# Reading a minibinder's interface with lumazine synthase

An aspartate in a loop places a negative charge among the leucines and polar residues of one surface of 6,7-dimethyl-8-ribityllumazine synthase from Schizosaccharomyces pombe. This enzyme of riboflavin biosynthesis was the target for a 64-residue minibinder. All structures and effects on binding described here were computed, not measured.

Target sequence: MFSGIKGPNPSDLKGPELRILIVHARWNLQAIEPLVKGAVETMIEKHDVKLENIDIESVPGSWELPQGIRASIARNTYDAVIGIGVLIKGSTMHFEYISEAVVHGLMRVGLDSGVPVILGLLTVLNEEQALYRAGLNGGHNHGNDWGSAAVEMGLKALY

Starting binder: MKPLTIKDILLLLAMAILLAEFIKLKEKAAETDDEEEAVKYRFEARHAKQKFIRTYNKFKRSQQ

Computed backbone of the complex, before any changes:
């Protein structure tokens, strides 16, 4: 078990027995699809997670991520969950309210259930920023980091 | 506390079975010398604990 390091997790963590859930929003799929792909590929290729142990579900939007994850945890056994969504600041004040509610909801679901919930919510000013953080246009795919974080957190309470 | 129904009794029995399974798997994980096998027992134990919690929540809801 590794602890105390900020930034990318050590690459030698292996989790072939981990059961991982990804729940993603359906708004902003151009950014979300690469983020999900990066998380899945990182968990499989870098951390030996088995493809059959990764479940992927979707919800209408980022607002539904906490409830969707809670419902899935109530039905199935998981060692970690990644909640993936993209919120783009628009012409209304709803961006800040929704972002705060989702972040608090995700934290609460994880703490209440005992199943780690990785924060995969991008809060950006425009679509170009979202695509960049999804690894497009020369950017770094943050989905890769979320995949590694899910592995680390899924292993952390095991020992 | 409300009187126990037959459903409640079955939930309590399921909880007892899951607790016994959790304890057995924790013991197997501690006793095995093979780390790969021990890890599998630890995952199974954690999963039994999660099933216990879900069963407990059903029982708790039945008593509301």
């Amino acid at each position: 078990m590794f602890s105390g390091i900020k930034g990318p997790n050590p690459s030698d963590l292996k989790g072939p027995e981990l059961r991982i859930l990804i729940v993603h929003a359906r708004w902003n799929l151009q950014a979300i699809e690469p983020l999900v792909k990066g998380a899945v590929e990182t968990m499989i290729e870098k951390h030996d997670v088995k493809l059959e142990n990764i479940d992927i579900e979707s919800v209408p939007g980022s607002w539904e991520l906490p409830q969707g994850i809670r419902a899935s945890i109530a039905r199935n056994t998981y060692d970690a969950v990644i909640g993936i969504g993209v919120l783009i600041k628009g012409s209304t004040m709803h961006f800040e309210y929704i972002s705060e509610a989702v972040v608090h909801g995700l934290m609460r679901v994880g703490l209440d259930s005992g199943v780690p919930v990785i924060l995969g919510l991008l809060t950006v000013l425009n679509e170009e920023q979202a695509l960049y953080r999804a690894g497009l246009n020369g950017g770094h795919n943050h989905g890769n980091d979320w995949g590694s974080a899910a592995v680390e957190m899924g292993l952390k309470a095991l020992y | 506390m409300k009187p126990l129904t037959i459903k409640d009794i079955l939930l309590l029995l399921a909880m007892a079975i899951l607790l016994a399974e959790f304890i057995k798997l924790k013991e197997k994980a501690a006793e095995t010398d093979d780390e790969e096998e021990a890890v599998k027992y630890r995952f199974e134990a954690r999963h039994a604990k999660q099933k216990f919690i879900r069963t407990y929540n059903k029982f708790k809801r039945s008593q509301q």

Each trial made replacements in the parent sequence, meaning the best binder up to that point. Residues belong to the binder unless marked as the target's.

## The two binder helices

Trial 1 combined A16I in helix 1 with V39L and Q50F in helix 2. The starting binder had no reliable placement on the target, so the old residues had no assignable contacts. The modelled interface stayed about the same, and the parent sequence was kept. Three larger hydrophobic side chains had left the placement unresolved.

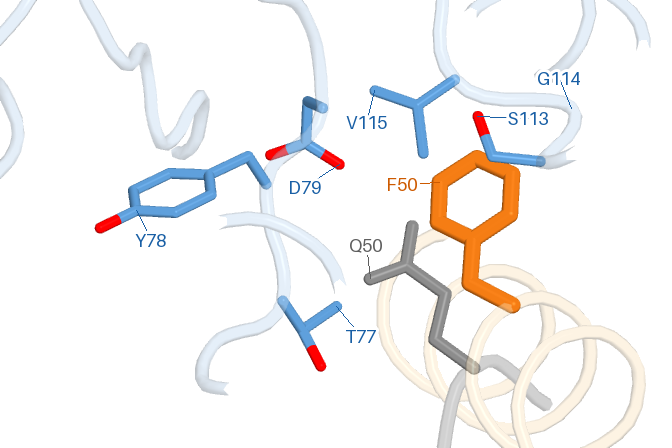
Binder replacement Q50F is shown near target T77, Y78 and V115, with the old side chain gray, the new one orange and target residues blue. Each close-up shows one of several predicted models, with close polar atoms joined by dashes; the description keeps to bonds found in a majority of the models.

Trial 2 made K51H and R54Y in helix 2, again at positions without known partners. The modelled interface deteriorated, and both were discarded. With the binder's position still uncertain, contacts offered no explanation.

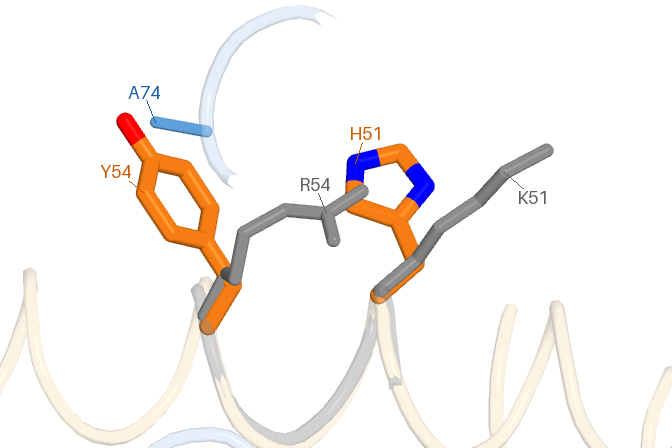
Binder replacements R54Y and K51H are shown with target A74, the old binder laid onto the new pose.

Trial 3 paired L11R in helix 1 with R54I, neither old residue having a defined contact. The modelled interface improved, and this became the parent sequence. The binder now took a definite position, with I54 against target A74 and N76, where a helix gives way to a loop. R11 found no lasting partner. A compact hydrophobic group probably suited the small target alanine better than a long, charged arginine, although either replacement could have contributed.

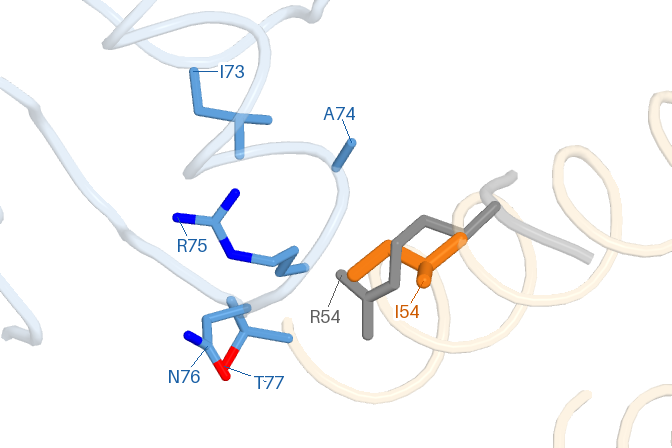
Binder replacement R54I is shown beside target residues I73 to T77.

## The early turns of helix 2

Trial 4 introduced A38D and E44R, where neither old residue consistently reached the target. A slight improvement in the modelled interface carried both forward. The new side chains made no stable contacts either, leaving the small gain unexplained.

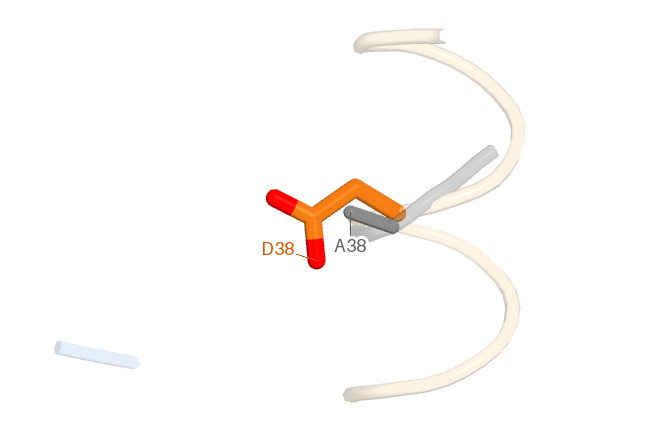
Binder replacement A38D is shown, with no target residue close enough to draw.

In trial 5, the replacements were E37K and V39I. E37 had no regular partner, while V39 grazed target L158. The modelled interface was essentially unchanged, so the parent sequence stood. I39 brushed target L158 and Y159, K37 remained unengaged, and binder F43 lost contact with target L155. Such glancing contact at position 39 seemed to add little.

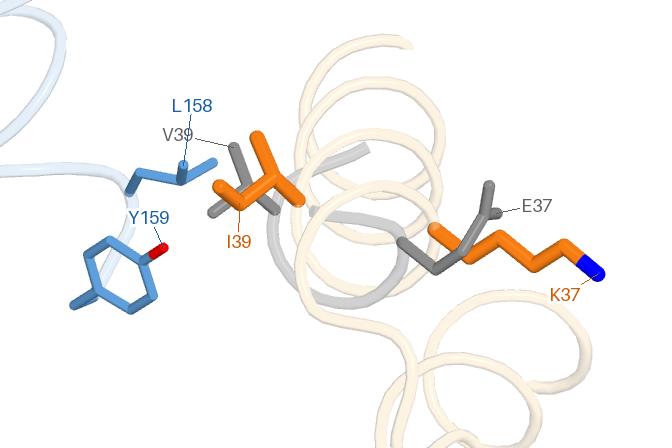
Binder replacements V39I and E37K are shown with target L158 and Y159.

## Along the target loop from N76 to D79

Trial 6 tested R46N with Q50T. R46 had formed a salt bridge with target D79, hydrogen-bonded to the backbone of target G154 and rested on target L158. Q50 had lain against target T77 and hydrogen-bonded to the backbone of target Y78. The modelled interface deteriorated sharply, and the pair was dropped. The binder could no longer be placed reliably, perhaps because the shorter side chains could not span those distances, and asparagine offered no charge to pair with the aspartate.

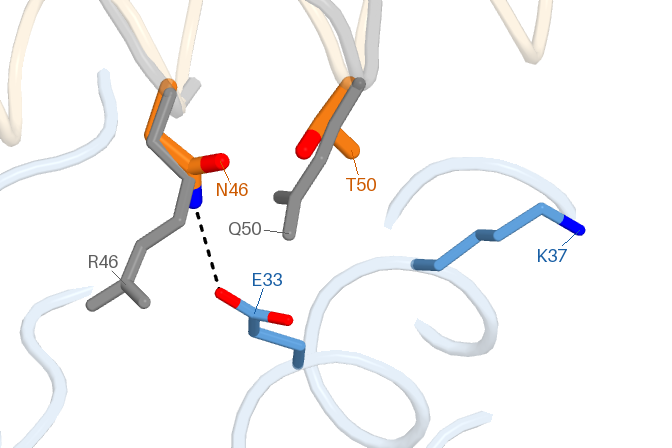
Binder replacements R46N and Q50T are shown with target E33 and K37, the old binder laid onto the new pose.

Trial 7 combined K40T, at a lysine lying against target E17, with Q50Y, at the glutamine that met target T77 and Y78. A large deterioration of the modelled interface ruled these out. No dependable placement remained. A rigid tyrosine may have been unable to reproduce glutamine's backbone hydrogen bond, but losing the lysine could also have mattered.

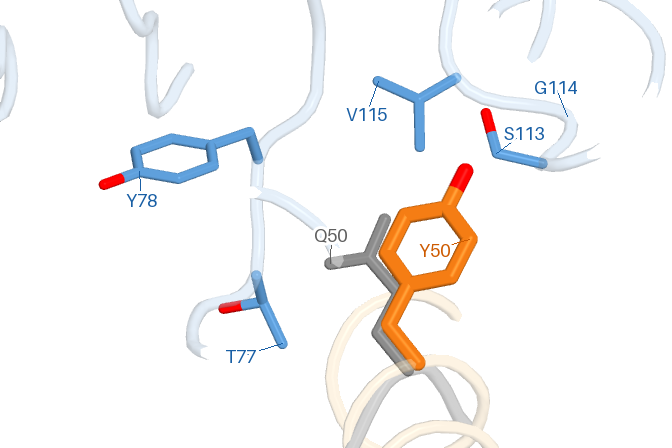
Binder replacement Q50Y is shown with target T77, Y78 and S113 to V115.

Trial 8 brought together K28L and I54N. K28, in helix 1, had no persistent contact, whereas I54 touched target A74 and N76. The modelled interface deteriorated, and neither was retained. N54 still touched target A74 and hydrogen-bonded to the backbones of target I73 and A74, but it left target N76, and F43 left target L155. New hydrogen bonds need not be a net gain, since polar groups give up water to form them, and that cost may have applied here.

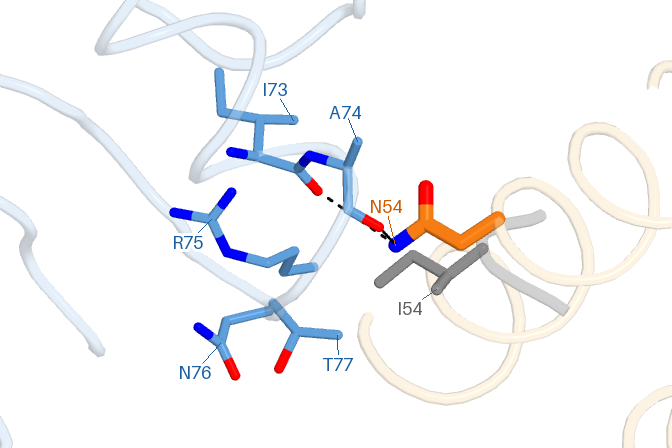
Binder replacement I54N is shown alongside target residues I73 to T77.

## The binder's scaffold and the rim of the site

Trial 9 made A16G in helix 1, D33S in the connecting loop and V39I. Of the old residues, only V39 reached the target, lightly, at L158. The modelled interface deteriorated, leaving the parent sequence in place. None of the new residues held a contact, although R46 gained packing and a backbone hydrogen bond with target A157. The contacts did not explain the decline; glycine's tendency to loosen helices was one possibility.

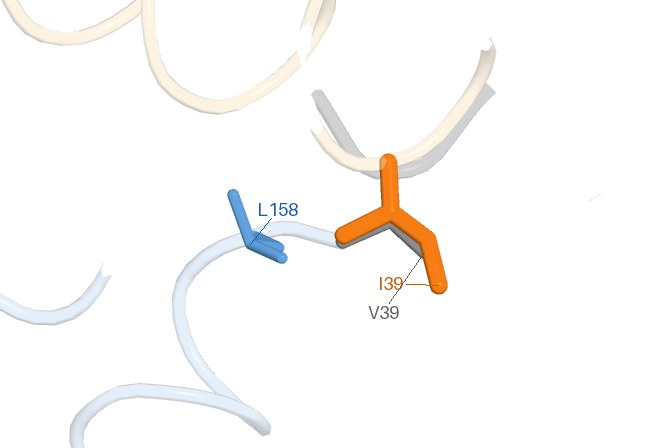
Binder replacement V39I is shown near target L158.

## The middle and later turns of helix 2

Trial 10 comprised R11M, R46K and H47R. R11 had no fixed partner, and R46 engaged target D79, G154 and L158. H47 nestled against target R19, T77 and D79, hydrogen-bonding to the aspartate. The modelled interface deteriorated greatly, and the set was rejected. The binder lost its defined position despite positive charges at both 46 and 47, suggesting that shape mattered too. Lysine lacks arginine's broad array of hydrogen-bond donors, and an arginine at 47 might have been repelled by target R19.

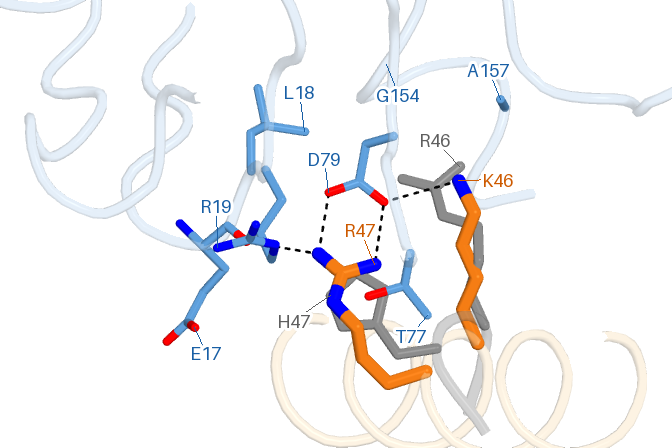
Binder replacements H47R and R46K are shown with target residues including R19, T77, D79 and G154.

Trial 11 joined Q50F to I54L, changing the residues that met target T77 and Y78, and target A74 and N76, respectively. Deterioration of the modelled interface meant that neither was adopted. F50 lay against target G114 and V115, and L54 against target I73. Binder A29, T32 and D38 picked up target K6, while F43, H47 and K51 lost target L155, R19 and T77, respectively. The binder appeared to have shifted into a less favorable arrangement, possibly because phenylalanine could not hydrogen-bond to the loop.

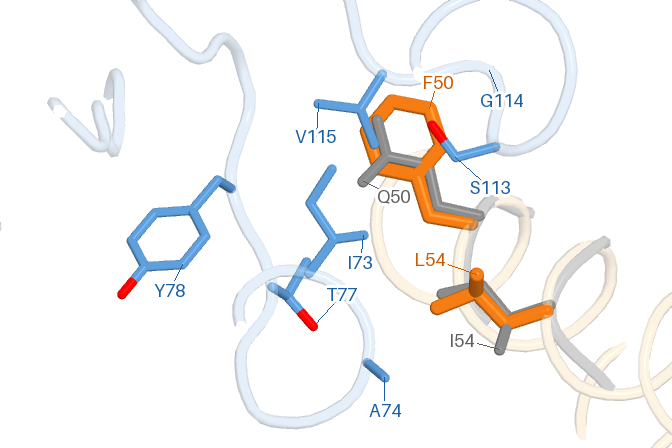
Binder replacements Q50F and I54L are shown with target residues including I73, T77, G114 and V115, the old binder laid onto the new pose.

In trial 12, R42L changed a residue resting on target L158, and H47Y changed the histidine beside target R19, T77 and D79. The modelled interface deteriorated severely, and the parent sequence remained. The binder's placement became uncertain. Like arginine, tyrosine may have been too large for the histidine's niche, though neither was tested alone.

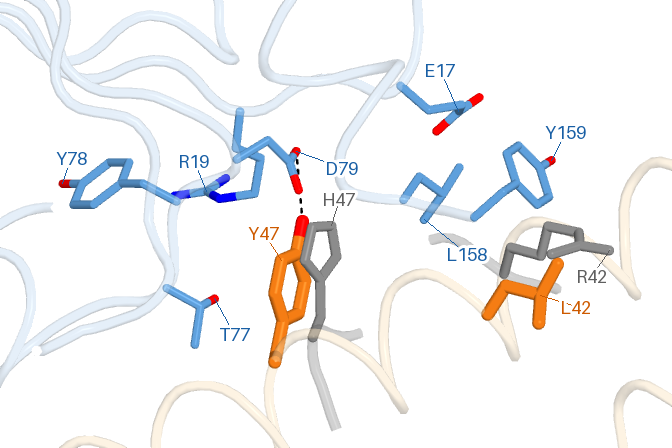
Binder replacements H47Y and R42L are shown with target residues including R19, D79 and L158.

## The target's C-terminus and the ends of the site

Trial 13 introduced A30L, F43I and K49R. Only F43 had stable contacts, with target E17, L18, D79, L155 and L158. The modelled interface improved greatly, and all three entered the parent sequence. I43 kept just target E17, L18 and L158, while L30 and R49 had no regular partners. Two earlier replacements now engaged: D38 hydrogen-bonded to target Y159, and R44 formed a salt bridge with target E17. The smaller side chain at 43 may have let the helix seat better, but its effect could not be separated from the other two.

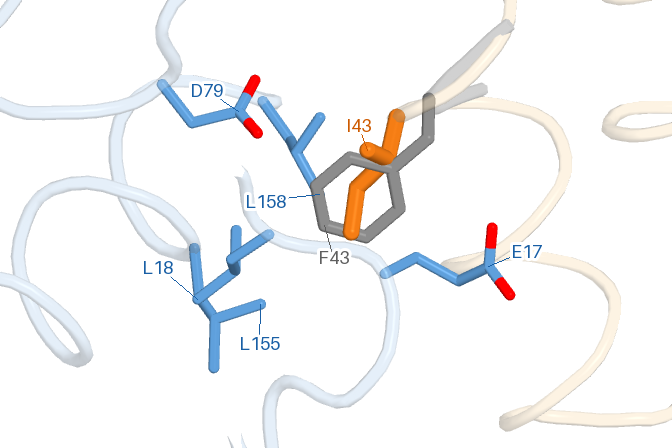
Binder replacement F43I is shown with target E17, L18, D79, L155 and L158.

Trial 14 paired D38W with I54Y. D38 had hydrogen-bonded to target Y159, and I54 now lay against target A74, R75 and N76. The modelled interface deteriorated steeply, and both were set aside. W38 leaned on target L158 and Y159 without that hydrogen bond, and Y54 kept only target A74 and R75. R42 traded its packing on target L158 and Y159 for a hydrogen bond to the leucine's backbone, while E35 bonded to target Y159 and H47 regained target T77. Bulky rings at both ends may have disturbed the helix's fit.

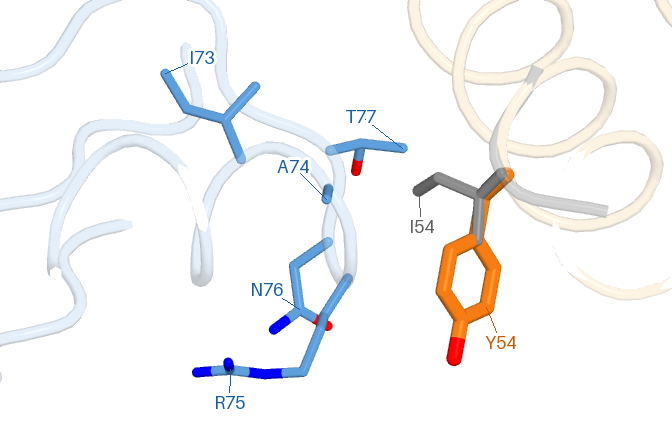
Binder replacement I54Y is shown next to target residues I73 to T77.

## The whole interface

The best design came from trial 13 and carried L11R, A30L, A38D, F43I, E44R, K49R and R54I. Its interface was confidently modelled and greatly improved over the start.

Final binder: MKPLTIKDILRLLAMAILLAEFIKLKEKALETDDEEEDVKYRIRARHARQKFIITYNKFKRSQQ

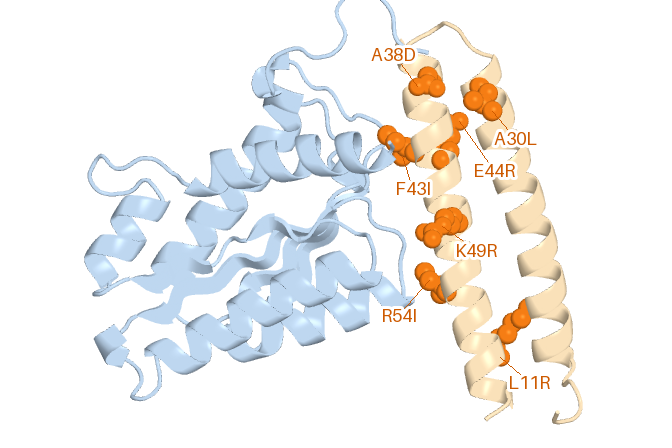
The final complex is shown with the target pale blue, the binder pale orange and side chains that differ from the start as orange spheres.

The predictions favored an interface carried by helix 2, with a closely fitted polar center: arginine at 46 for target D79 and the G154 backbone, histidine at 47 for target D79, and glutamine at 50 for the target Y78 backbone. On either side they favored compact, branched hydrophobic residues, with isoleucine at 43 against target L18 and L158, and at 54 against target A74 to N76. Charged residues completed the surface, with D38 and R42 at the target's C-terminus, K40 and R44 at target E17, and K51 at target T77.

The predictions disfavored designs that replaced the polar center, even with the same charge, or that put tyrosine, asparagine or leucine at 54, tryptophan at 38 or glycine at 16. Because every trial changed several residues, each of these preferences remained an inference.